Tuning an antibody Fv against an OsmC/Ohr family protein

Our target was an OsmC/Ohr family protein from Gammaproteobacteria: MQSLPHHYNVHARGSAEGEIRLGADGLPELAATAPPEFDGPAGYWSPETLLMAAVAGCFVLTFRSVARASRLDWARVECDVHGVLERHEGRNHFSRLTVNPHVVVRNAADERLARQCLDKAETACLVTNSLTADIQLEPRIEVIENA

We started from this Fv, numbered sequentially along each chain: VH: QVQLVQSGAEVKKPGSSVKVSCKASGGTLSNHAIGWVRQAPGQGLEWVGSVLPAFEQTNYARKFQGRVTITADKSSNIAYMELTSLRFEDTAVYYCARDIGIKELYYIPIFLDVFDVWGQGTTVTVSS VL: QSALTQPPSASGSPGQSVTISCTGTYNDNDSFLPISWYQQHAGKVPKLMIFEDDKRASGVPDRFSGSKSGNTASLTVSGLQAEDEADYYCSSTGLLSDETVFGGGTKLTVL

Modelled complex:
């Protein structure tokens, strides 16, 4: 584990028309456009959906680390993120993000620990910690039943 | 072989401060949490606090919050614990200890404080 | 308020088995991470014996074992020897609080 600070570099390029290209050293390029809500074409990532994806990815990876440290016996996780973009005081910004993780555990006895791991992941997620939006965690925990 | 060598014994007056050092040799501090644990005469072990030098993150026991500062200098491989507003009941042996280092914590720092290497201890006596 | 409670003493004769308990009391709806056990002989520095509830540290004899059930961890010393006479401490860290706690210690006497 490298000491802080960590440095990340990304570039974007494009022409007057068409999609833009997002890149970073050693990564596959991504095509992006404005979203359809801002008259962009469907079928592309946009800055809005990339931000939501960064939140979802950060939450899942943080949860994995917490669950490992806690020795939680879990099977799988999915995480949906819903962002609300609003205009306030002359600026467009995300006012609210709802983080909806779905965790499957193998034993009912692990439900409480799984919830605590999700609560820890919410406070430890560096991407949401970097945002001013109101963050709401709405978890769902499912138990695999024997028989 | 990692060894932790602490600074020498201290005699202090009530209301003063003490700063104890802990130097690692044969390894680095940067990938491990460094904890401080004290033991008053005839008493058990009491955690004071820990630092994770790689993230400059510290956690302190609630009873010491506001009186203790734990730091680490990654370049010199030395950790420090400073305790202020000393009281008679702060008389104890103060140990530094390095955690075992757990790879599963790579994405976020979670303090496990599993101390596998201990310093020799530093006796701090608070007397008037 | 989170605490790890140990009996103040335990005893056994050479060759017997002794079990030392460590029971967690949680504060603010927290949980303790996996438990560690330390041995301390009089006048010596502590030594890590068990970590992650049941894993022995390097160089620790296999007559030392750890287990955990619910909120209670146990250190079992089998084939008791005179050199096992020491103080034993459990320890853990709160998952939400990040606060590390030691139990009050158990003095093990070999009769």
């Amino acid at each position: 584990m490298q000491s802080l600070p960590h440095h990340y570099n990304v570039h974007a390029r494009g022409s007057a028309e068409g999609e833009i290209r997002l890149g970073a050293d050693g990564l596959p390029e991504l095509a992006a456009t404005a979203p359809p809500e801002f008259d962009g074409p469907a079928g592309y990532w946009s800055p809005e959906t990339l931000l939501m994806a960064a939140v979802a990815g950060c939450f899942v990876l943080t949860f994995r680390s917490v669950a490992r440290a806690s020795r939680l016996d879990w099977a799988r996780v999915e995480c949906d993120v819903h962002g609300v973009l609003e205009r306030h005081e002359g600026r467009n910004h995300f006012s609210r993000l709802t983080v909806n993780p779905h965790v499957v555990v193998r034993n009912a006895a692990d439900e409480r620990l799984a919830r605590q791991c999700l609560d820890k992941a919410e406070t430890a997620c560096l991407v949401t910690n970097s945002l001013t939006a109101d963050i709401q965690l709405e978890p769902r925990i499912e138990v695999i039943e024997n028989a | 072989q990692v060894q932790l060598v602490q600074s020498g014994a201290e005699v202090k007056k009530p209301g003063s401060s003490v700063k104890v050092s802990c130097k690692a040799s044969g390894g680095t501090l940067s990938n491990h949490a460094i904890g401080w644990v004290r033991q008053a005469p005839g008493q058990g072990l009491e955690w004071v606090g820990s630092v994770l030098p790689a993230f400059e993150q510290t956690n302190y026991a609630r009873k010491f919050q506001g009186r203790v500062t734990i730091t680490a200098d990654k370049s010199s491989n030395i950790a420090y614990m400073e305790l202020t507003s000393l009281r008679f009941e702060d008389t104890a042996v103060y140990y530094c200890a390095r955690d075992i280092g757990i790879k599963e914590l790579y994405y976020i720092p979670i303090f496990l404080d599993v101390f596998d290497v201990w310093g020799q201890g530093t006796t701090v006596t608070v007397s008037s | 308020q989170s605490a790890l409670t140990q009996p103040p003493s335990a005893s056994g004769s050479p060759g017997q088995s002794v079990t030392i308990s460590c029971t967690g009391t949680y504060n603010d709806n927290d949980s303790f991470l996996p438990i560690s056990w330390y041995q301390q002989h009089a006048g010596k520095v502590p030594k890590l014996m068990i970590f992650e509830d049941d894993k022995r540290a390097s160089g620790v004899p296999d007559r030392f074992s750890g287990s955990k059930s619910g909120n209670t961890a146990s250190l079992t010393v089998s084939g008791l020897q005179a050199e096992d006479e020491a103080d034993y401490y459990c320890s853990s860290t709160g998952l939400l609080s990040d606060e590390t706690v030691f139990g009050g210690g158990t003095k093990l006497t070999v009769l």

Every structure and outcome here was computed rather than measured, so each statement about binding is a prediction from a modelled interface.

Round one made the heavy-chain swaps H:A54G and H:I108V and the light-chain swap L:L33Y. On the target, whose residues carry no prefix, H:A54 had contacted S3 and L4, H:I108 had touched T62, and L:L33 had touched S70. The modelled interface improved, and this became the template, the design carried forward. The tyrosine reached A69 as well as S70, the glycine kept a backbone hydrogen bond to L4, and the valine only grazed the target. Broader coverage by the ring may have helped, though no swap was tested alone.

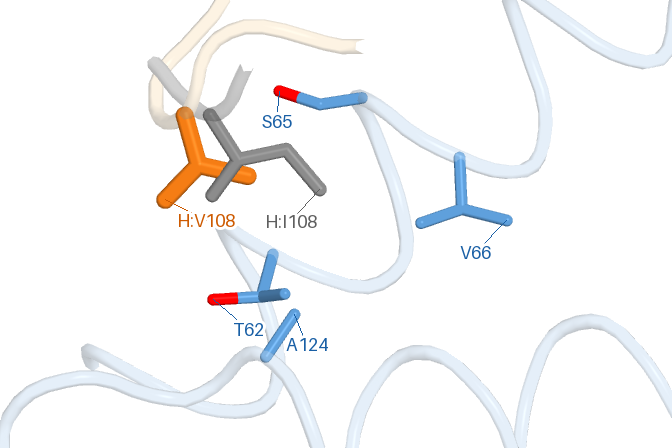
H:I108V is shown with the old side chain in gray, the new in orange, and target residues T62, S65, V66 and A124 in blue. The close-ups each come from a single predicted structure, whose polar contacts are dashed; the discussion ignores those that don't recur across predictions.

Round two tried L:Y26D, L:S31D and L:Y33W. L:Y26 had rested on L113, L:S31 had hydrogen-bonded to Q116, and L:Y33 had covered A69 and S70. Predicted binding was far weaker. Both aspartates formed salt bridges with R112 and the tryptophan reached V66, but H:I110 lost S65 and V66. Perhaps the larger ring crowded that heavy-chain neighbour.

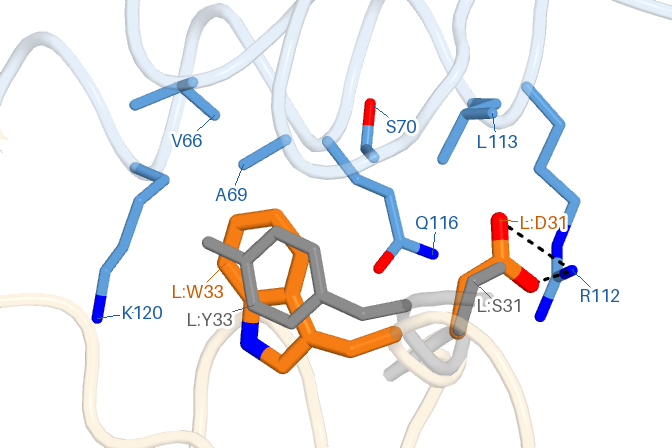
L:Y33W and L:S31D appear with V66, A69, S70, R112 and Q116.

Next came H:Y107F with L:Y33N. H:Y107 had nestled against C58, L61, T62 and L126, and L:Y33 against A69 and S70. The variant scored far below the template. It could not be placed reliably on the target, so we cannot tell whether the missing hydroxyl or the missing ring mattered more.

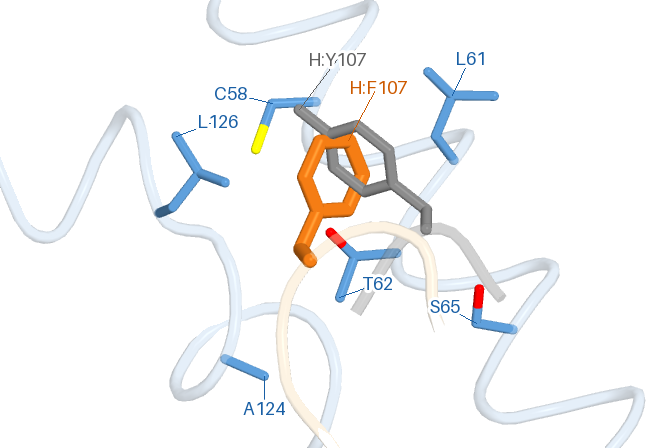
H:Y107F is laid onto the template's pose beside C58, L61, T62 and L126.

Round four paired H:Y106P with L:Y33F, replacing tyrosines that had touched S65 and R68, and A69 and S70, respectively. The modelled interface deteriorated. Phenylalanine kept its predecessor's contacts and proline made a backbone hydrogen bond to S65, but H:G54 and H:F55 let go of the target's N-terminus. Proline restricts the backbone and may have reshaped its loop.

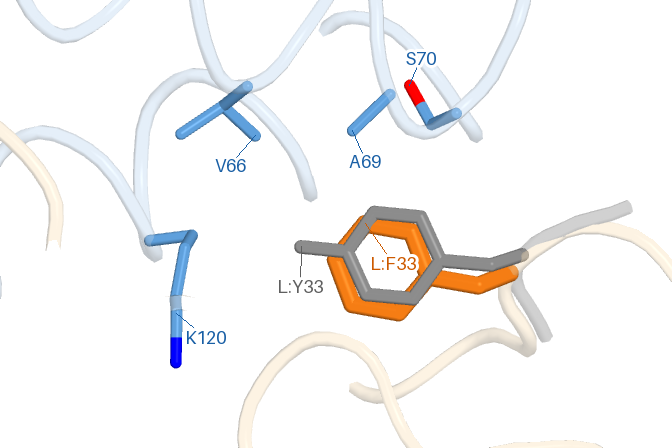
L:Y33F sits beside V66, A69 and S70.

Round five combined H:G54P, L:S31R and L:K55R. The glycine had hydrogen-bonded to L4 and the serine to Q116, while the lysine lay near the like-charged R71. Predicted affinity was lower. L:R31 still held Q116, but neither H:P54 nor L:R55 had a lasting contact, and H:F55 lost M1 and L4. Proline, rigid and lacking an amide hydrogen, plausibly spoiled the backbone pairing with L4.

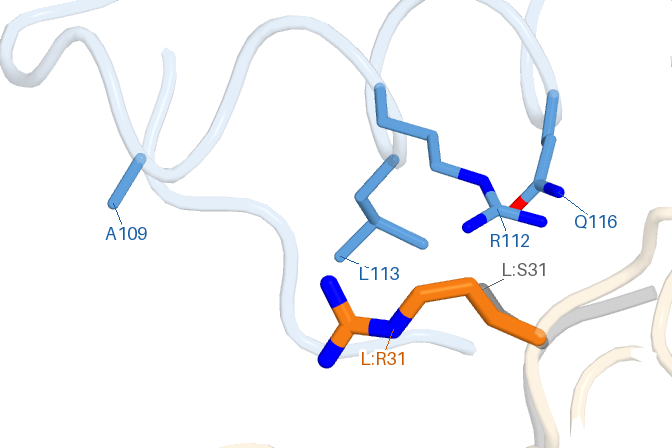
L:S31R appears with R112, L113 and Q116.

Round six brought H:Y106R, H:V108S and L:D28Y. H:Y106 had leaned on S65 and R68, H:V108 had brushed T62, S65 and A124, and L:D28 had formed a salt bridge with R112. This design was predicted to bind worse. The serine hydrogen-bonded to the A124 backbone, but the bridge vanished and the new arginine sat near R64 and R68. Both charge changes probably suited this positive surface poorly.

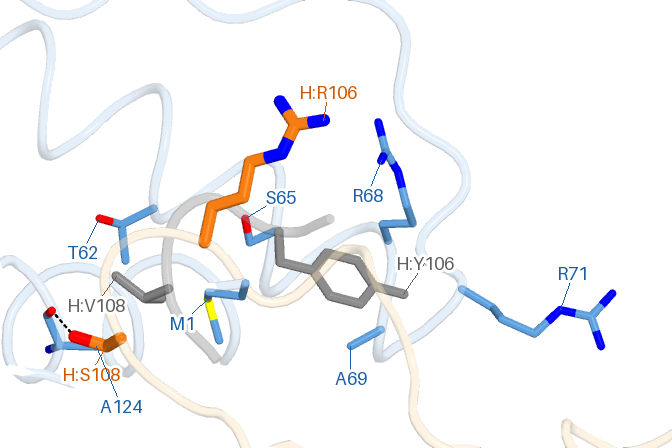
H:Y106R and H:V108S are shown with T62, S65, R68 and A124.

In round seven the swaps were L:N27K, L:D28W and L:P34E. The asparagine had made a backbone hydrogen bond with Q116, the aspartate had paired with R112, and the proline had rested against S70 and R71. It scored below the template. The glutamate bridged to R71, but the lysine and tryptophan found no stable partner, a loss that may have outweighed the gain.

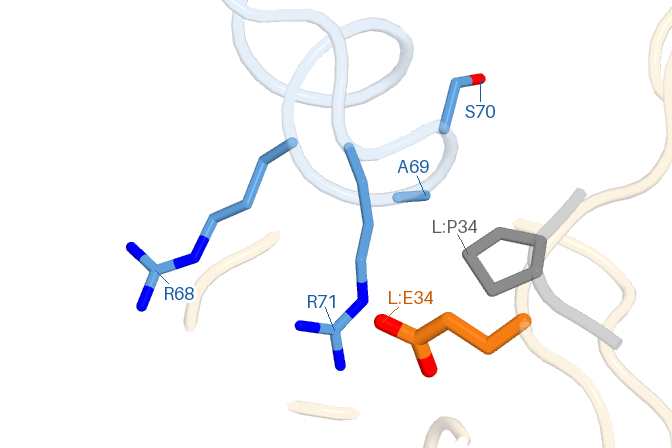
L:P34E lies beside R68, A69, S70 and R71.

Round eight tested L:N27T, L:S31K and L:K55T, where the first two originals had bonded to Q116 and the third had sat near R71. Predicted binding was weaker. Neither threonine engaged the target. L:K31 lay along R112, L113 and Q116, and L:D28 lost its bridge to R112, suggesting that positive charge was unwelcome beside that arginine.

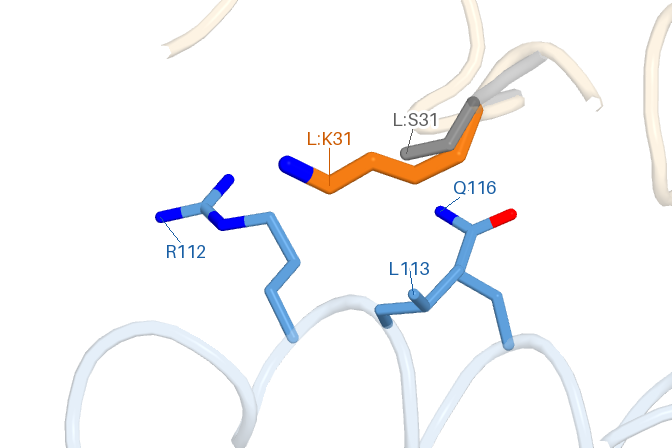
L:S31K is shown with R112, L113 and Q116.

Round nine made H:Y107S, L:N27E and L:D98F. The tyrosine had covered the patch around L61 and L126, the asparagine had bonded to Q116, and the aspartate had bridged to K120. Predicted affinity was much lower. No dependable binding geometry emerged, so we can only suspect the loss of an aromatic anchor and a charge pair.

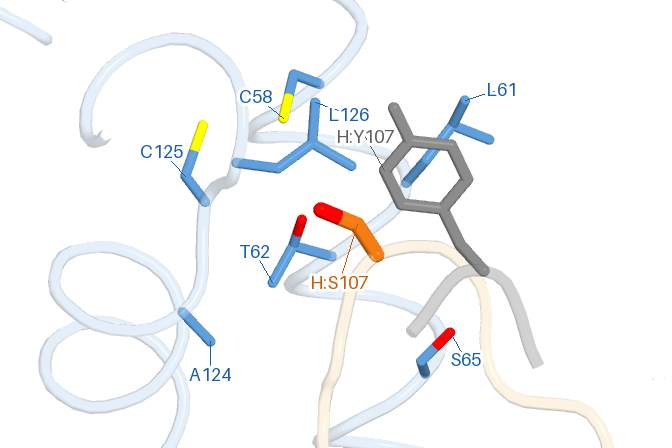
H:Y107S is overlaid on the template's pose near C58, L61, T62 and L126.

Round ten joined L:P34M, at the contact with S70 and R71, to L:D98E, at the salt bridge with K120. The modelled interface deteriorated. That bridge survived and the methionine touched A69 and R71, but L:Y26, L:N27 and L:D28 lost their contacts. The proline may have been holding this light-chain loop in shape.

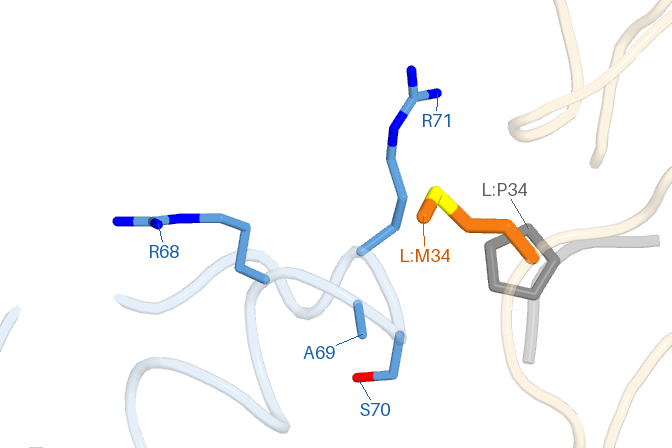
L:P34M appears beside A69, S70 and R71.

Round eleven tried H:V108G, L:Y33F and L:L96I. The valine had skimmed T62, S65 and A124, the tyrosine had covered A69 and S70, and the leucine had spanned Q116, D119 and K120. The result was predicted to bind far worse. The ring contacts remained, but glycine made no lasting contact and isoleucine kept only K120. Thinner packing is a plausible cause, though the lost hydroxyl could also have mattered.

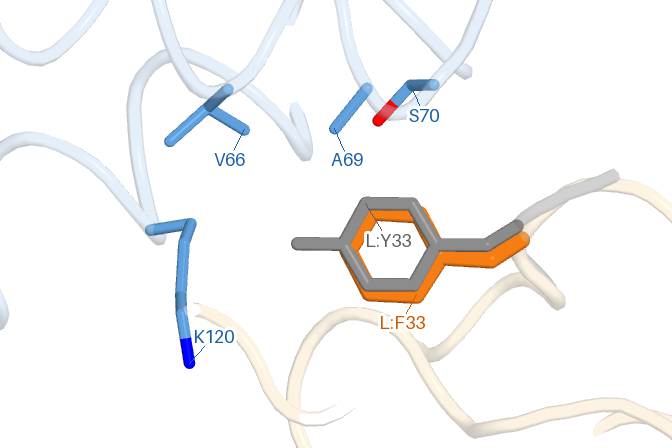
L:Y33F is drawn with V66, A69, S70 and K120.

In round twelve, L:D28Y replaced the partner of R112, and L:P34A replaced the proline against S70 and R71. The modelled interface deteriorated sharply. The tyrosine did not engage, and the alanine merely brushed A69 and R71. Every variant altering either position had now fared worse, which suggests that the charge and the proline were both useful.

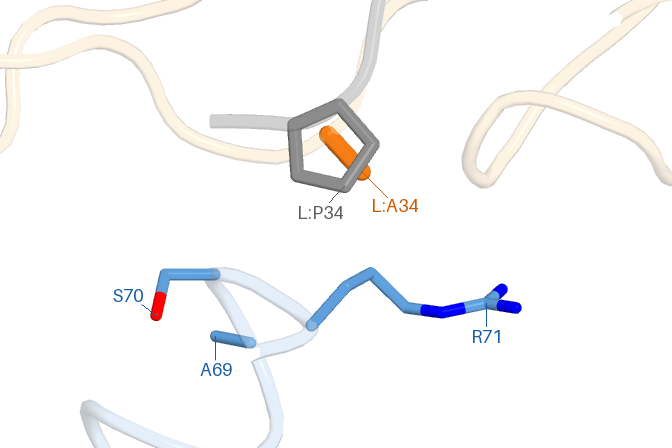
L:P34A sits near A69, S70 and R71.

Round thirteen combined H:Y106T, L:D30E and L:S31E. The tyrosine had touched S65 and R68, the aspartate had grazed Q116, and the serine had hydrogen-bonded to Q116. Predicted binding was stronger, and all three swaps entered the template. H:T106 and L:E30 made only light contact, whereas L:E31 stretched along R112, L113 and Q116 and formed a salt bridge with R112. Glutamate seems to have offered both reach and complementary charge, although its contribution was not isolated.

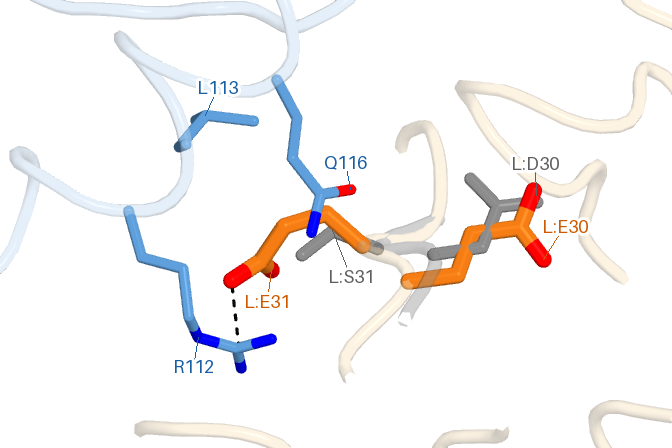
L:S31E and L:D30E appear with R112, L113 and Q116.

Round fourteen made H:L105N and L:L95N. The heavy-chain leucine had only skimmed R68, while the light-chain one had pressed against Q116, C117 and K120. The pair scored far below the new template. H:N105 still skimmed R68, but L:N95 traded its packing for a hydrogen bond to S70. Losing that nonpolar contact seems the likelier cost.

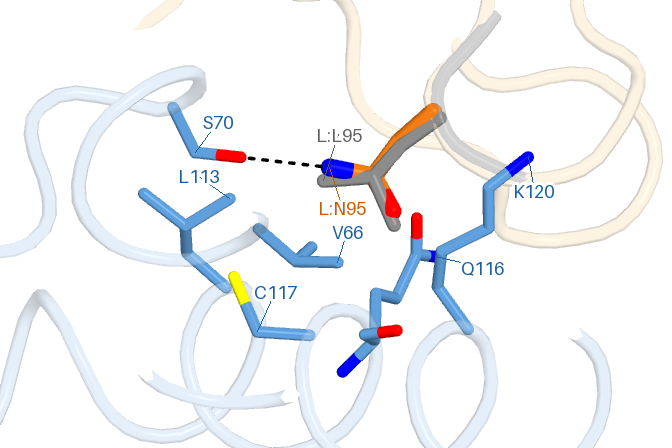
L:L95N is shown among S70, Q116, C117 and K120.

Round fifteen brought H:N31H, H:Y107W and L:D98N, at residues that had engaged M1, the L61 patch and K120, respectively. Predicted affinity was lower. Histidine kept a hydrogen bond to M1 but lost the packing, tryptophan lost C58 and a backbone bond to S65, and the K120 salt bridge became a hydrogen bond. Any of these losses could have contributed.

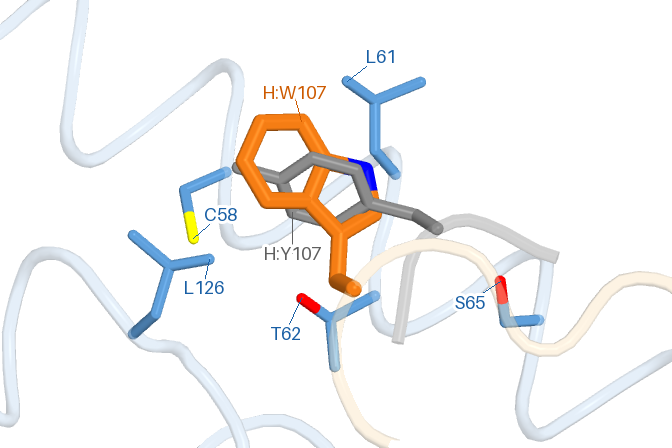
H:Y107W appears with C58, L61, T62, S65 and L126.

Round sixteen paired H:G101P, at a position without lasting target contact, with H:E104G, where the glutamate had grazed R68. The design was predicted to bind better and became the template. The proline stayed clear of the target, but H:G104 and H:K103 made backbone hydrogen bonds to R68, H:I102 reached A69, and H:L105 reached S65, while H:Y107 gave up T62 and S65. Stiffening one point and freeing another may have let the loop settle along the helix.

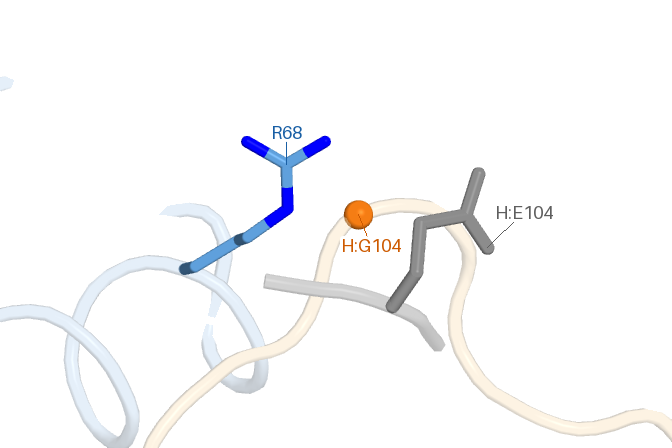
H:E104G is drawn beside R68.

Round seventeen tested H:G104D, L:E31D and L:L95V. The glycine had bonded to R68, the glutamate had lain along R112, L113 and Q116, and the leucine had touched Q116, C117 and K120. Predicted binding was weaker. H:D104 bridged to R68 and L:D31 to R112, but the shorter light-chain residues gave up packing against R112, C117 and K120. Charge pairing apparently did not make up for lost reach or backbone freedom.

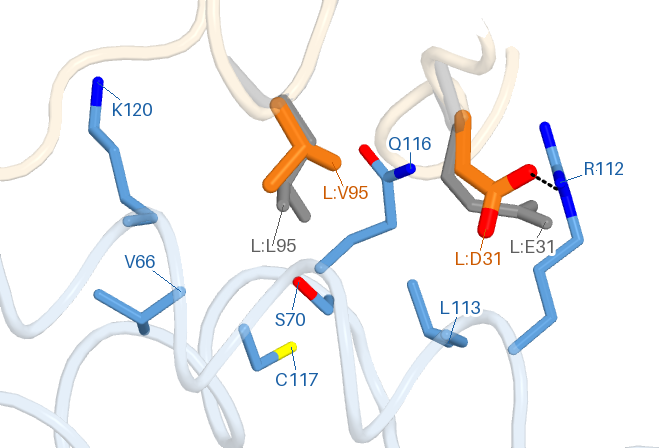
L:L95V and L:E31D appear with R112, L113, Q116, C117 and K120.

The best design was therefore the one from round sixteen, which scored far above the start and had a confidently modelled interface. It carried H:A54G, H:G101P, H:E104G, H:Y106T, H:I108V, L:D30E, L:S31E and L:L33Y.

Its sequence was: VH: QVQLVQSGAEVKKPGSSVKVSCKASGGTLSNHAIGWVRQAPGQGLEWVGSVLPGFEQTNYARKFQGRVTITADKSSNIAYMELTSLRFEDTAVYYCARDIPIKGLTYVPIFLDVFDVWGQGTTVTVSS VL: QSALTQPPSASGSPGQSVTISCTGTYNDNEEFYPISWYQQHAGKVPKLMIFEDDKRASGVPDRFSGSKSGNTASLTVSGLQAEDEADYYCSSTGLLSDETVFGGGTKLTVL

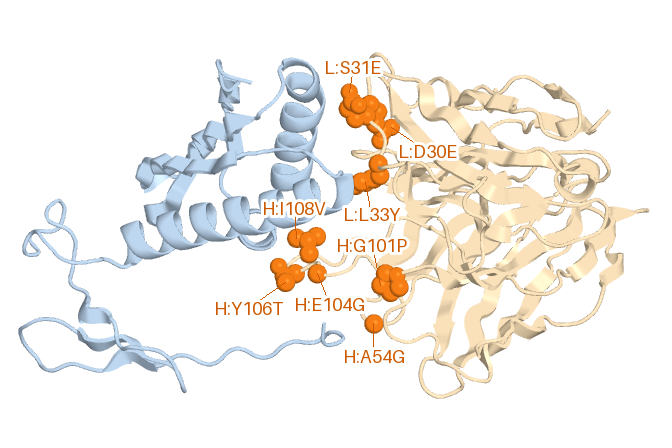
The final complex shows the target in pale blue and the binder in pale orange, with side chains changed from the start as orange spheres.

So what did this target want? Swaps always came in groups, so the lessons for single positions are inferences. On the heavy chain, the predictions favored tyrosine at H:107 against C58, L61 and L126, and nonpolar residues at H:102, H:105, H:108 and H:110 along the helix from T62 to A69. They favored proline at H:101 with glycine at H:104 in a loop whose backbone met R68, and H:G54 with H:F55 at the target's N-terminus.

On the light chain, they favored tyrosine at L:33 and proline at L:34 over A69 to R71, and leucines at L:95 and L:96 against Q116 and K120. Acidic residues answered the target's positive charges: L:E31 at R112, L:D54 at R71 and L:D98 at K120. The predictions argued against placing positive side chains near R68 or R112, putting proline at H:54, replacing L:D28, L:P34 or H:Y107, and giving up close packing for an extra polar contact.